The target is 4a-hydroxytetrahydrobiopterin dehydratase from Paracoccus liaowanqingii.

Target sequence: MRGRPAMSTAPAPSAWTRSATGARGAGSATTCWRWPRRCCDGPPREMPMTHPDPAAPDLASRTCTPCAAGTAPHDAATADRMLAGLTGWRMSDDARAITRRLEVKGFAKAVELANLAAWLGNRQGHHPDIAFGWGYCAVTFTTHAAGGLTDNDFICAARLDALLA

Starting nanobody, numbered sequentially along the chain: QVQLQESGGGLVQPGGSLRLSCTASESISDLVIMGWYRQISGKERELVARIFIVFDSPDYSDSVKGRFTITRDNTKNTVYLQMNSLKRGDTAVYYCNAKTEFSTPGGGIWGQGTQVTVSS

Here is the predicted structure of the unmutated complex.
Amino acid sequence: MRGRPAMSTAPAPSAWTRSATGARGAGSATTCWRWPRRCCDGPPREMPMTHPDPAAPDLASRTCTPCAAGTAPHDAATADRMLAGLTGWRMSDDARAITRRLEVKGFAKAVELANLAAWLGNRQGHHPDIAFGWGYCAVTFTTHAAGGLTDNDFICAARLDALLA
Amino acid sequence: QVQLQESGGGLVQPGGSLRLSCTASESISDLVIMGWYRQISGKERELVARIFIVFDSPDYSDSVKGRFTITRDNTKNTVYLQMNSLKRGDTAVYYCNAKTEFSTPGGGIWGQGTQVTVSS
């Protein structure tokens, strides 16, 4: 049955817009949030400047921030821990990217999901690769400037999940 | 702060119809999705129907497709759920939800809920 790659039918959308604008890759909860290389945790754009929820890390309540070139990616153990906070995302074999594949009916719904993911990427300043075709839309986050996964990848994934939940 | 007010719930016979309304107390900045969820007693809250605002495109759970219709009145900050051909299994508390770009886990602005009871 599984003789075909899970890849999209056409490669063009998946590679065209990988942005190097990802947040700084000090993605561990403590390191990334320490000012000031602390720019990775800029103020929320539309949220109050009050204390965020005091519970466990809440990826969807965080805001993606720009990262400088040379930011280090998360190691595989850190990436696995952050992935556990997401639903339906899978890590690449090299631990440099995460992907969620959404199964839908027809092409029009796949286009709508692709546009939602692109819209979210533009709002967060951190852009996914998106592949879609009849019956599916696959959204992949990675941080090219870091050569792997940073907090931004998991933050944007969690925000997409929150919109779709 | 913004509040969602649901109305239109009640008791109805199987096969009957109800129309739920949900009105936001003010315009919601950066609104992305409005929709309806329900909680059947003893189960987790589940999606019923939603509209992606930018595309004005409805999405329905399989259990209600063809029976329920979600619509929106942009001028009144209001979303409606027309529920036709109601079944006893539709008995639940129905919640309105609005999600913005920065919705938190557990997700956005929630109404207080309105009870729908389908009983003979």

All structures and outcomes here come from computational prediction, and none has been measured.

## Variant 1: Pro58Thr

Q: Would I regret ordering Pro58Thr in the binder?

A: Not really; predicted binding is about the same, and the parent sequence, the best design so far, stays as it is. The pose shifts, but both versions of this CDR2 residue hydrogen-bond to target Lys109 through the backbone, which may explain why either side chain serves.

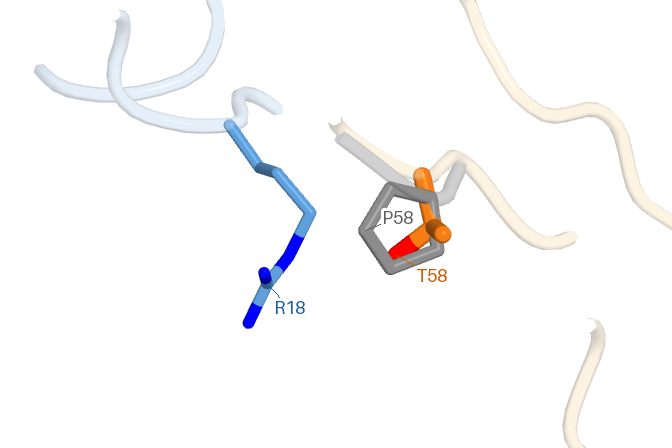
Pro58Thr is shown near target Arg18, with the old binder laid onto the new pose, the old side chain gray, the new one orange and the target blue. In every panel, a dashed line is a polar contact in that particular model; the description keeps to bonds found in a majority of the models.

## Variant 2: Lys99Pro

Q: Would Lys99Pro tighten or loosen the grip on the target?

A: Loosen it, the prediction says, so it is dropped. Lys99 in CDR3 rests against target Leu163, whereas the proline variant cannot be placed with confidence. Losing the long side chain or constraining the backbone could be responsible.

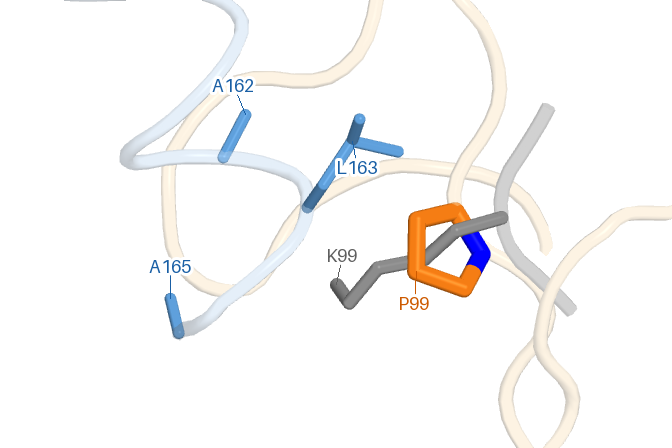
Lys99Pro is laid onto the earlier pose beside target Ala162, Leu163 and Ala165.

## Variant 3: Lys99Ala

Q: Should Lys99Ala be avoided?

A: Yes, predicted binding drops, and lysine stays. Again no reliable pose emerges. Alanine lacks proline's backbone constraint, so the two results together suggest that lysine's reach toward target Leu163 matters.

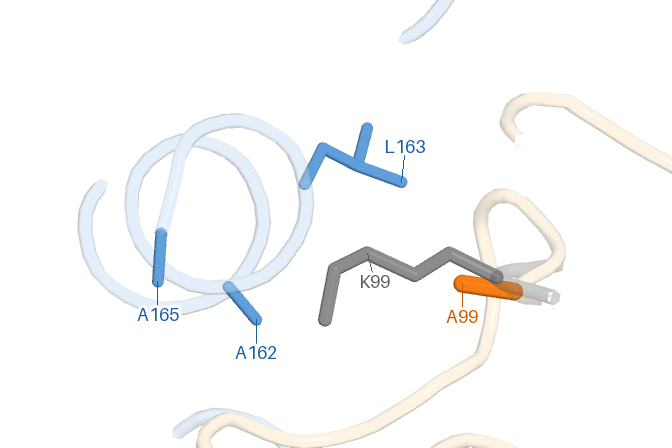
Lys99Ala is superimposed on the earlier pose, with target Ala162, Leu163 and Ala165.

## Variant 4: Asp59Asn

Q: Does Asp59Asn compromise binding relative to the parent sequence?

A: No, it roughly matches it in the prediction, and is not adopted. Asp59 in CDR2 only grazes target Lys109. In a shifted pose, the uncharged asparagine grazes target Lys109 and Glu112, and binder Phe52 gains contact with that glutamate. So marginal a contact may make the charge unimportant at this stage.

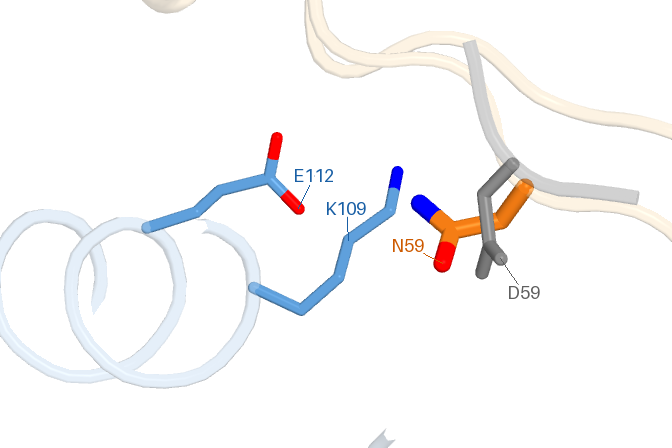
Asp59Asn appears with target Lys109 and Glu112.

## Variant 5: Glu101Leu

Q: Is Glu101Leu expected to enhance or reduce affinity?

A: It is expected to do neither, and glutamate stays. Glu101 in CDR3 lies against target Trp119 and Arg123, forms a salt bridge with that arginine, and hydrogen-bonds to target Gln124 and, through its backbone, Arg159. The leucine variant has no dependable pose, so the contacts do not explain this tolerance.

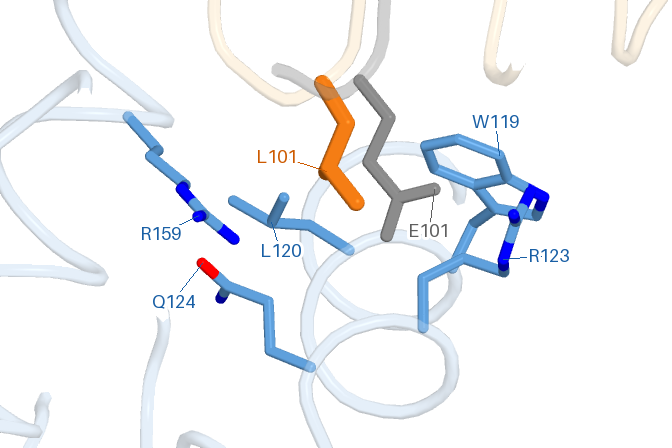
Glu101Leu is shown among target Trp119, Leu120, Arg123, Gln124 and Arg159.

## Variant 6: Ser103Pro

Q: Is Ser103Pro a replacement I would regret ordering?

A: No, it improves predicted binding and enters the parent sequence. Ser103 in CDR3 only brushes target Ala60, Arg159 and Ala162, while proline settles against Ala60 as the pose shifts. Its ring probably suits the small nonpolar alanine and may also stiffen the loop.

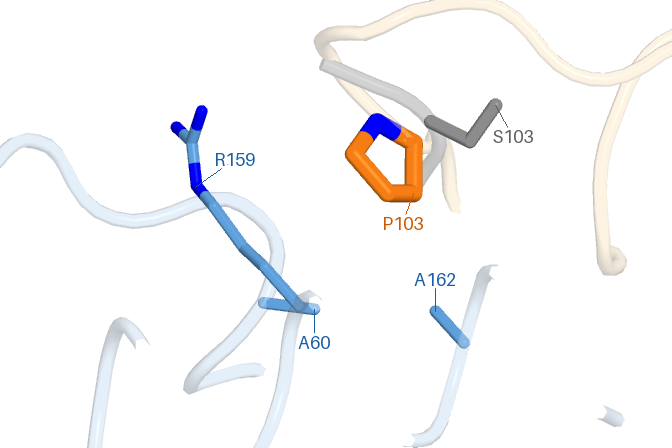
Ser103Pro appears beside target Ala60, Arg159 and Ala162.

## Variant 7: Ser57Thr, Thr100Ser, Glu101Thr

Q: Would Ser57Thr, Thr100Ser and Glu101Thr together tighten or loosen the grip?

A: They are predicted to loosen it, and none is kept. In the parent sequence, Ser57 hydrogen-bonds to target Lys109 and Glu112, Thr100 skims target Leu163, and Glu101 meets target Trp119 and pairs with Arg123. The variant's placement is uncertain, and no single replacement can be blamed.

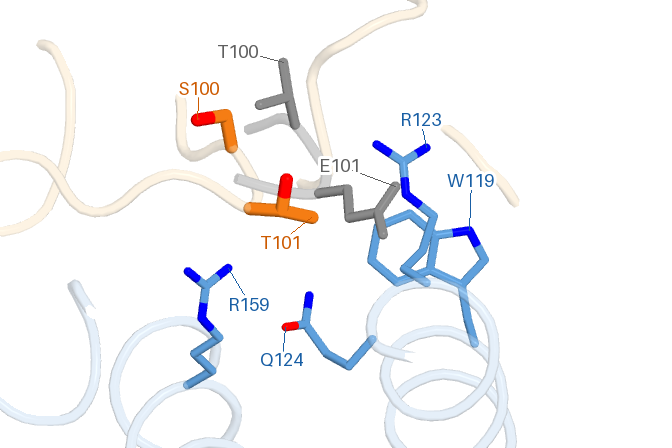
Glu101Thr and Thr100Ser are shown with target Trp119, Arg123, Gln124 and Arg159.

## Variant 8: Phe102Asn

Q: Should Phe102Asn be avoided?

A: No, it boosts modelled binding and is carried forward. Phe102 in CDR3 hardly reaches target Arg159, whereas asparagine hydrogen-bonds to it, plausibly because an amide oxygen suits arginine's donor groups. The pose also shifts, bringing binder Val54 onto target Trp119, binder Asp62 onto target Lys105, and binder Asp59 into a salt bridge with target Lys109.

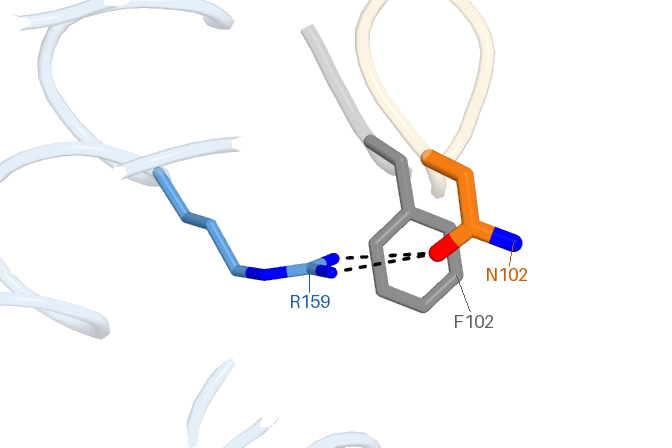
Phe102Asn is shown with target Arg159, the old binder laid onto the new pose.

## Variant 9: Met34Val, Val54Pro, Pro58Thr

Q: Do Met34Val, Val54Pro and Pro58Thr compromise binding relative to the parent sequence?

A: No, they are a predicted improvement, and all three are kept. Position 34 in CDR1 has no stable target contact before or after. In CDR2, Pro54 lies on target Trp119 as valine did, while position 58 trades its backbone hydrogen bond to target Lys109 for a faint touch on Glu112. The pose moves, but these contacts do not explain the gain. Pro58Thr alone was neutral in an earlier background, and the credit stays with the group.

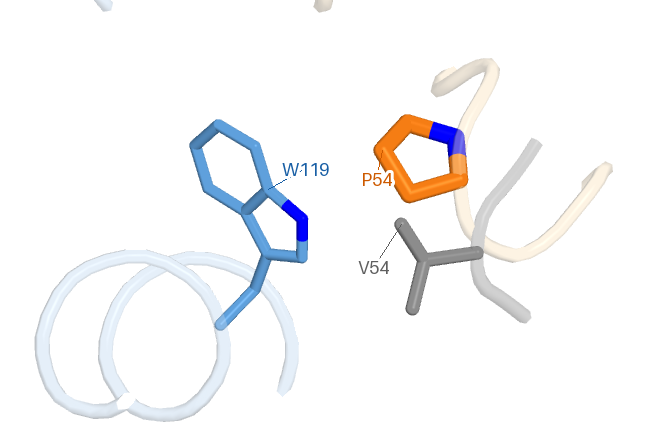
Val54Pro appears beside target Trp119.

## Variant 10: Phe52Arg

Q: Is Phe52Arg expected to enhance or reduce affinity?

A: It is expected to reduce it greatly, and is discarded. Like phenylalanine at this CDR2 position, arginine contacts target Leu116, and it adds a hydrogen bond to the backbone of target Leu163. In the altered pose, the backbone hydrogen bond to target Lys109 passes from binder Tyr60 to Thr58, binder Asp62 loses its salt bridge with target Lys105, and binder Lys99 leaves target Leu163. A long, charged side chain probably fits poorly among these leucines.

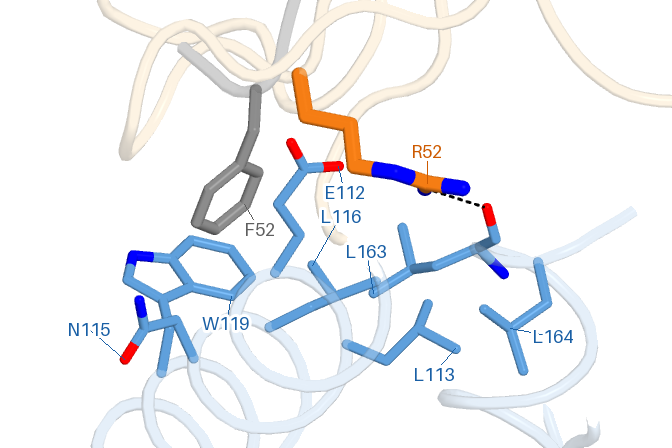
Phe52Arg is shown with target residues including Glu112, Leu116, Trp119 and Leu163.

## Variant 11: Phe52Tyr, Phe55Tyr, Thr100Val

Q: Would I regret ordering Phe52Tyr, Phe55Tyr and Thr100Val together?

A: Not really; computed binding is essentially unchanged, and the parent sequence stands. With the pose shifted, Tyr52 keeps contact with target Leu116 and adds Glu112. Tyr55 stays against target Asn115, adds Leu116, and hydrogen-bonds to the target backbone at Glu112 and Leu116. Position 100 still only skims target Leu163. The cost of stripping water from the new hydroxyls may offset the added contacts.

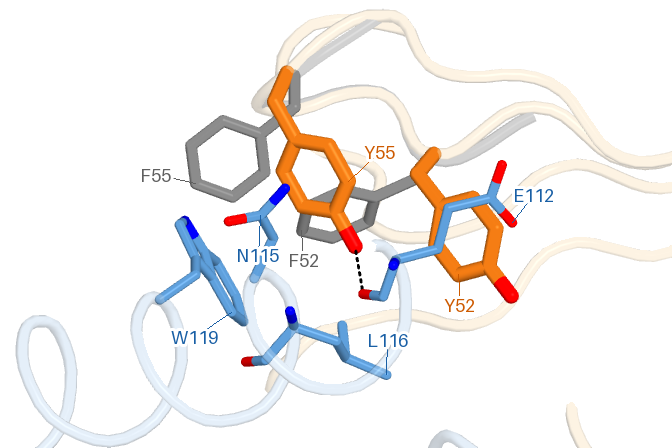
Phe55Tyr and Phe52Tyr appear with target Glu112, Asn115, Leu116 and Trp119.

## Variant 12: Phe52Leu

Q: Would Phe52Leu tighten or loosen the grip?

A: Tighten it, according to the prediction, so leucine joins the parent sequence. Phenylalanine sits on target Leu116, while leucine, in a shifted pose, meets target Trp16 and Glu112. Binder Ile33 also reaches target Trp16 and binder Leu47 reaches target Ala15, although binder Tyr60 loses its backbone hydrogen bond to target Lys109. A smaller nonpolar side chain may leave room for the target's tryptophan.

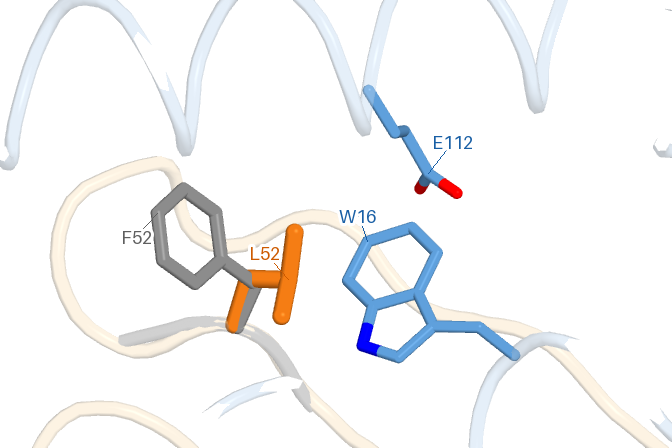
Phe52Leu is shown with target Trp16 and Glu112, the old binder laid onto the new pose.

## Variant 13: Glu101Arg

Q: Should Glu101Arg be avoided?

A: Yes, predicted binding falls, and glutamate remains. Arginine keeps the contact with target Trp119 and the backbone hydrogen bond to target Arg159, but loses the salt bridge to target Arg123 and the bond to Gln124. Elsewhere, binder Pro103 gains target Arg159 and binder Ser57 loses its packing against target Glu112. Since uncharged leucine was tolerated earlier, repulsion from target Arg123 is a likelier cause than the lost bridge alone.

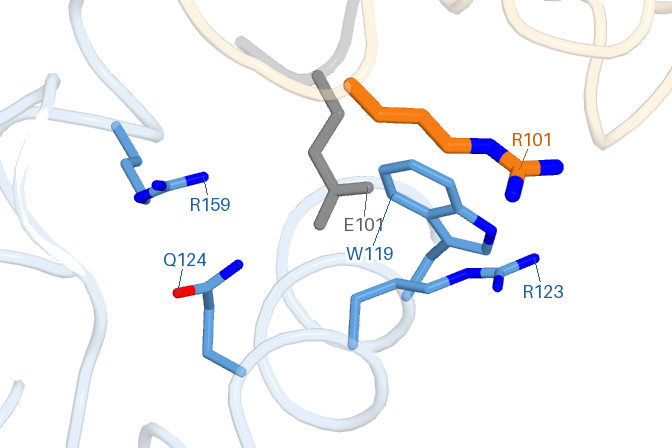
Glu101Arg appears among target Trp119, Arg123, Gln124 and Arg159.

## Variant 14: Asn102Gln

Q: Does Asn102Gln compromise binding relative to the parent sequence?

A: No, the two are predicted to be about equal, and asparagine stays. Glutamine preserves the hydrogen bond to target Arg159 and also touches target Ser61, bonding to its backbone. The shared amide seems to matter more than the extra reach.

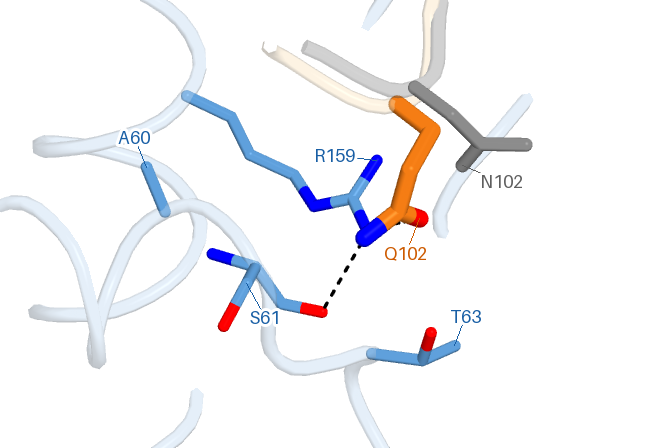
Asn102Gln is shown with target Ala60, Ser61, Thr63 and Arg159.

## Variant 15: Arg50Val

Q: Is Arg50Val expected to enhance or reduce affinity?

A: It is expected to reduce it, so arginine is retained. Arg50 in CDR2 lies against target Trp16 and forms a salt bridge with target Glu112. Valine, probably too short to reach, makes no lasting contact. Packing also disappears between binder Ile33 and target Trp16, and between binder Ser57 and target Glu112, suggesting that arginine organizes this patch.

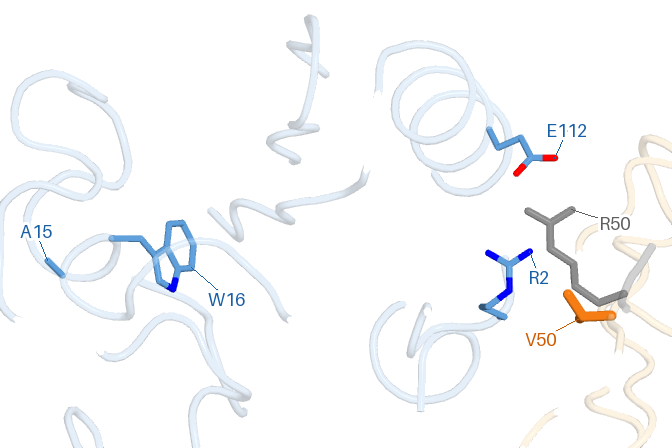
Arg50Val appears with target Arg2, Ala15, Trp16 and Glu112.

## The resulting design

Variant 12 is the best overall and is predicted to bind far better than the start, with a confidently modelled interface. It carries Met34Val, Phe52Leu, Val54Pro, Pro58Thr, Phe102Asn and Ser103Pro.

Final sequence: QVQLQESGGGLVQPGGSLRLSCTASESISDLVIVGWYRQISGKERELVARILIPFDSTDYSDSVKGRFTITRDNTKNTVYLQMNSLKRGDTAVYYCNAKTENPTPGGGIWGQGTQVTVSS

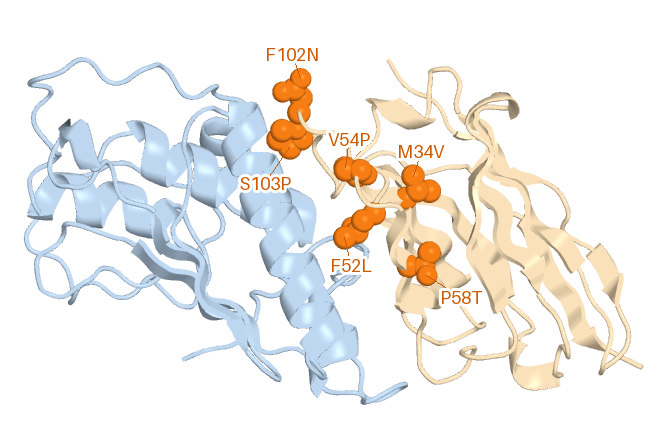
The whole final complex shows the target in pale blue and the binder in pale orange, with side chains that differ from the start as orange spheres.

## What this target wants

The predictions favor a nonpolar center. Binder Val32, Ile33, Leu52, Pro54 and Phe55 together cover target Trp16, Leu116, Trp119 and Leu163, with leucine preferred over phenylalanine at 52. The binder's framework residues Tyr37, Leu47 and Trp110 meet the target loop at Ala12, Pro13 and Ala15, though none was varied.

Around that center, they favor complementary charges: binder Arg50 with target Glu112, and binder Asp59, Asp62 and Glu101 with target Lys109, Lys105 and Arg123, respectively. Uncharged replacements at 59 and 101 were tolerated in the starting design, so not every pair need be essential. In CDR3, the predictions favor lysine at 99 against target Leu163, an amide at 102 for target Arg159, and proline at 103 against target Ala60.

They disfavor arginine at binder position 52 most strongly, and also arginine at 101, valine at 50, and alanine or proline at 99.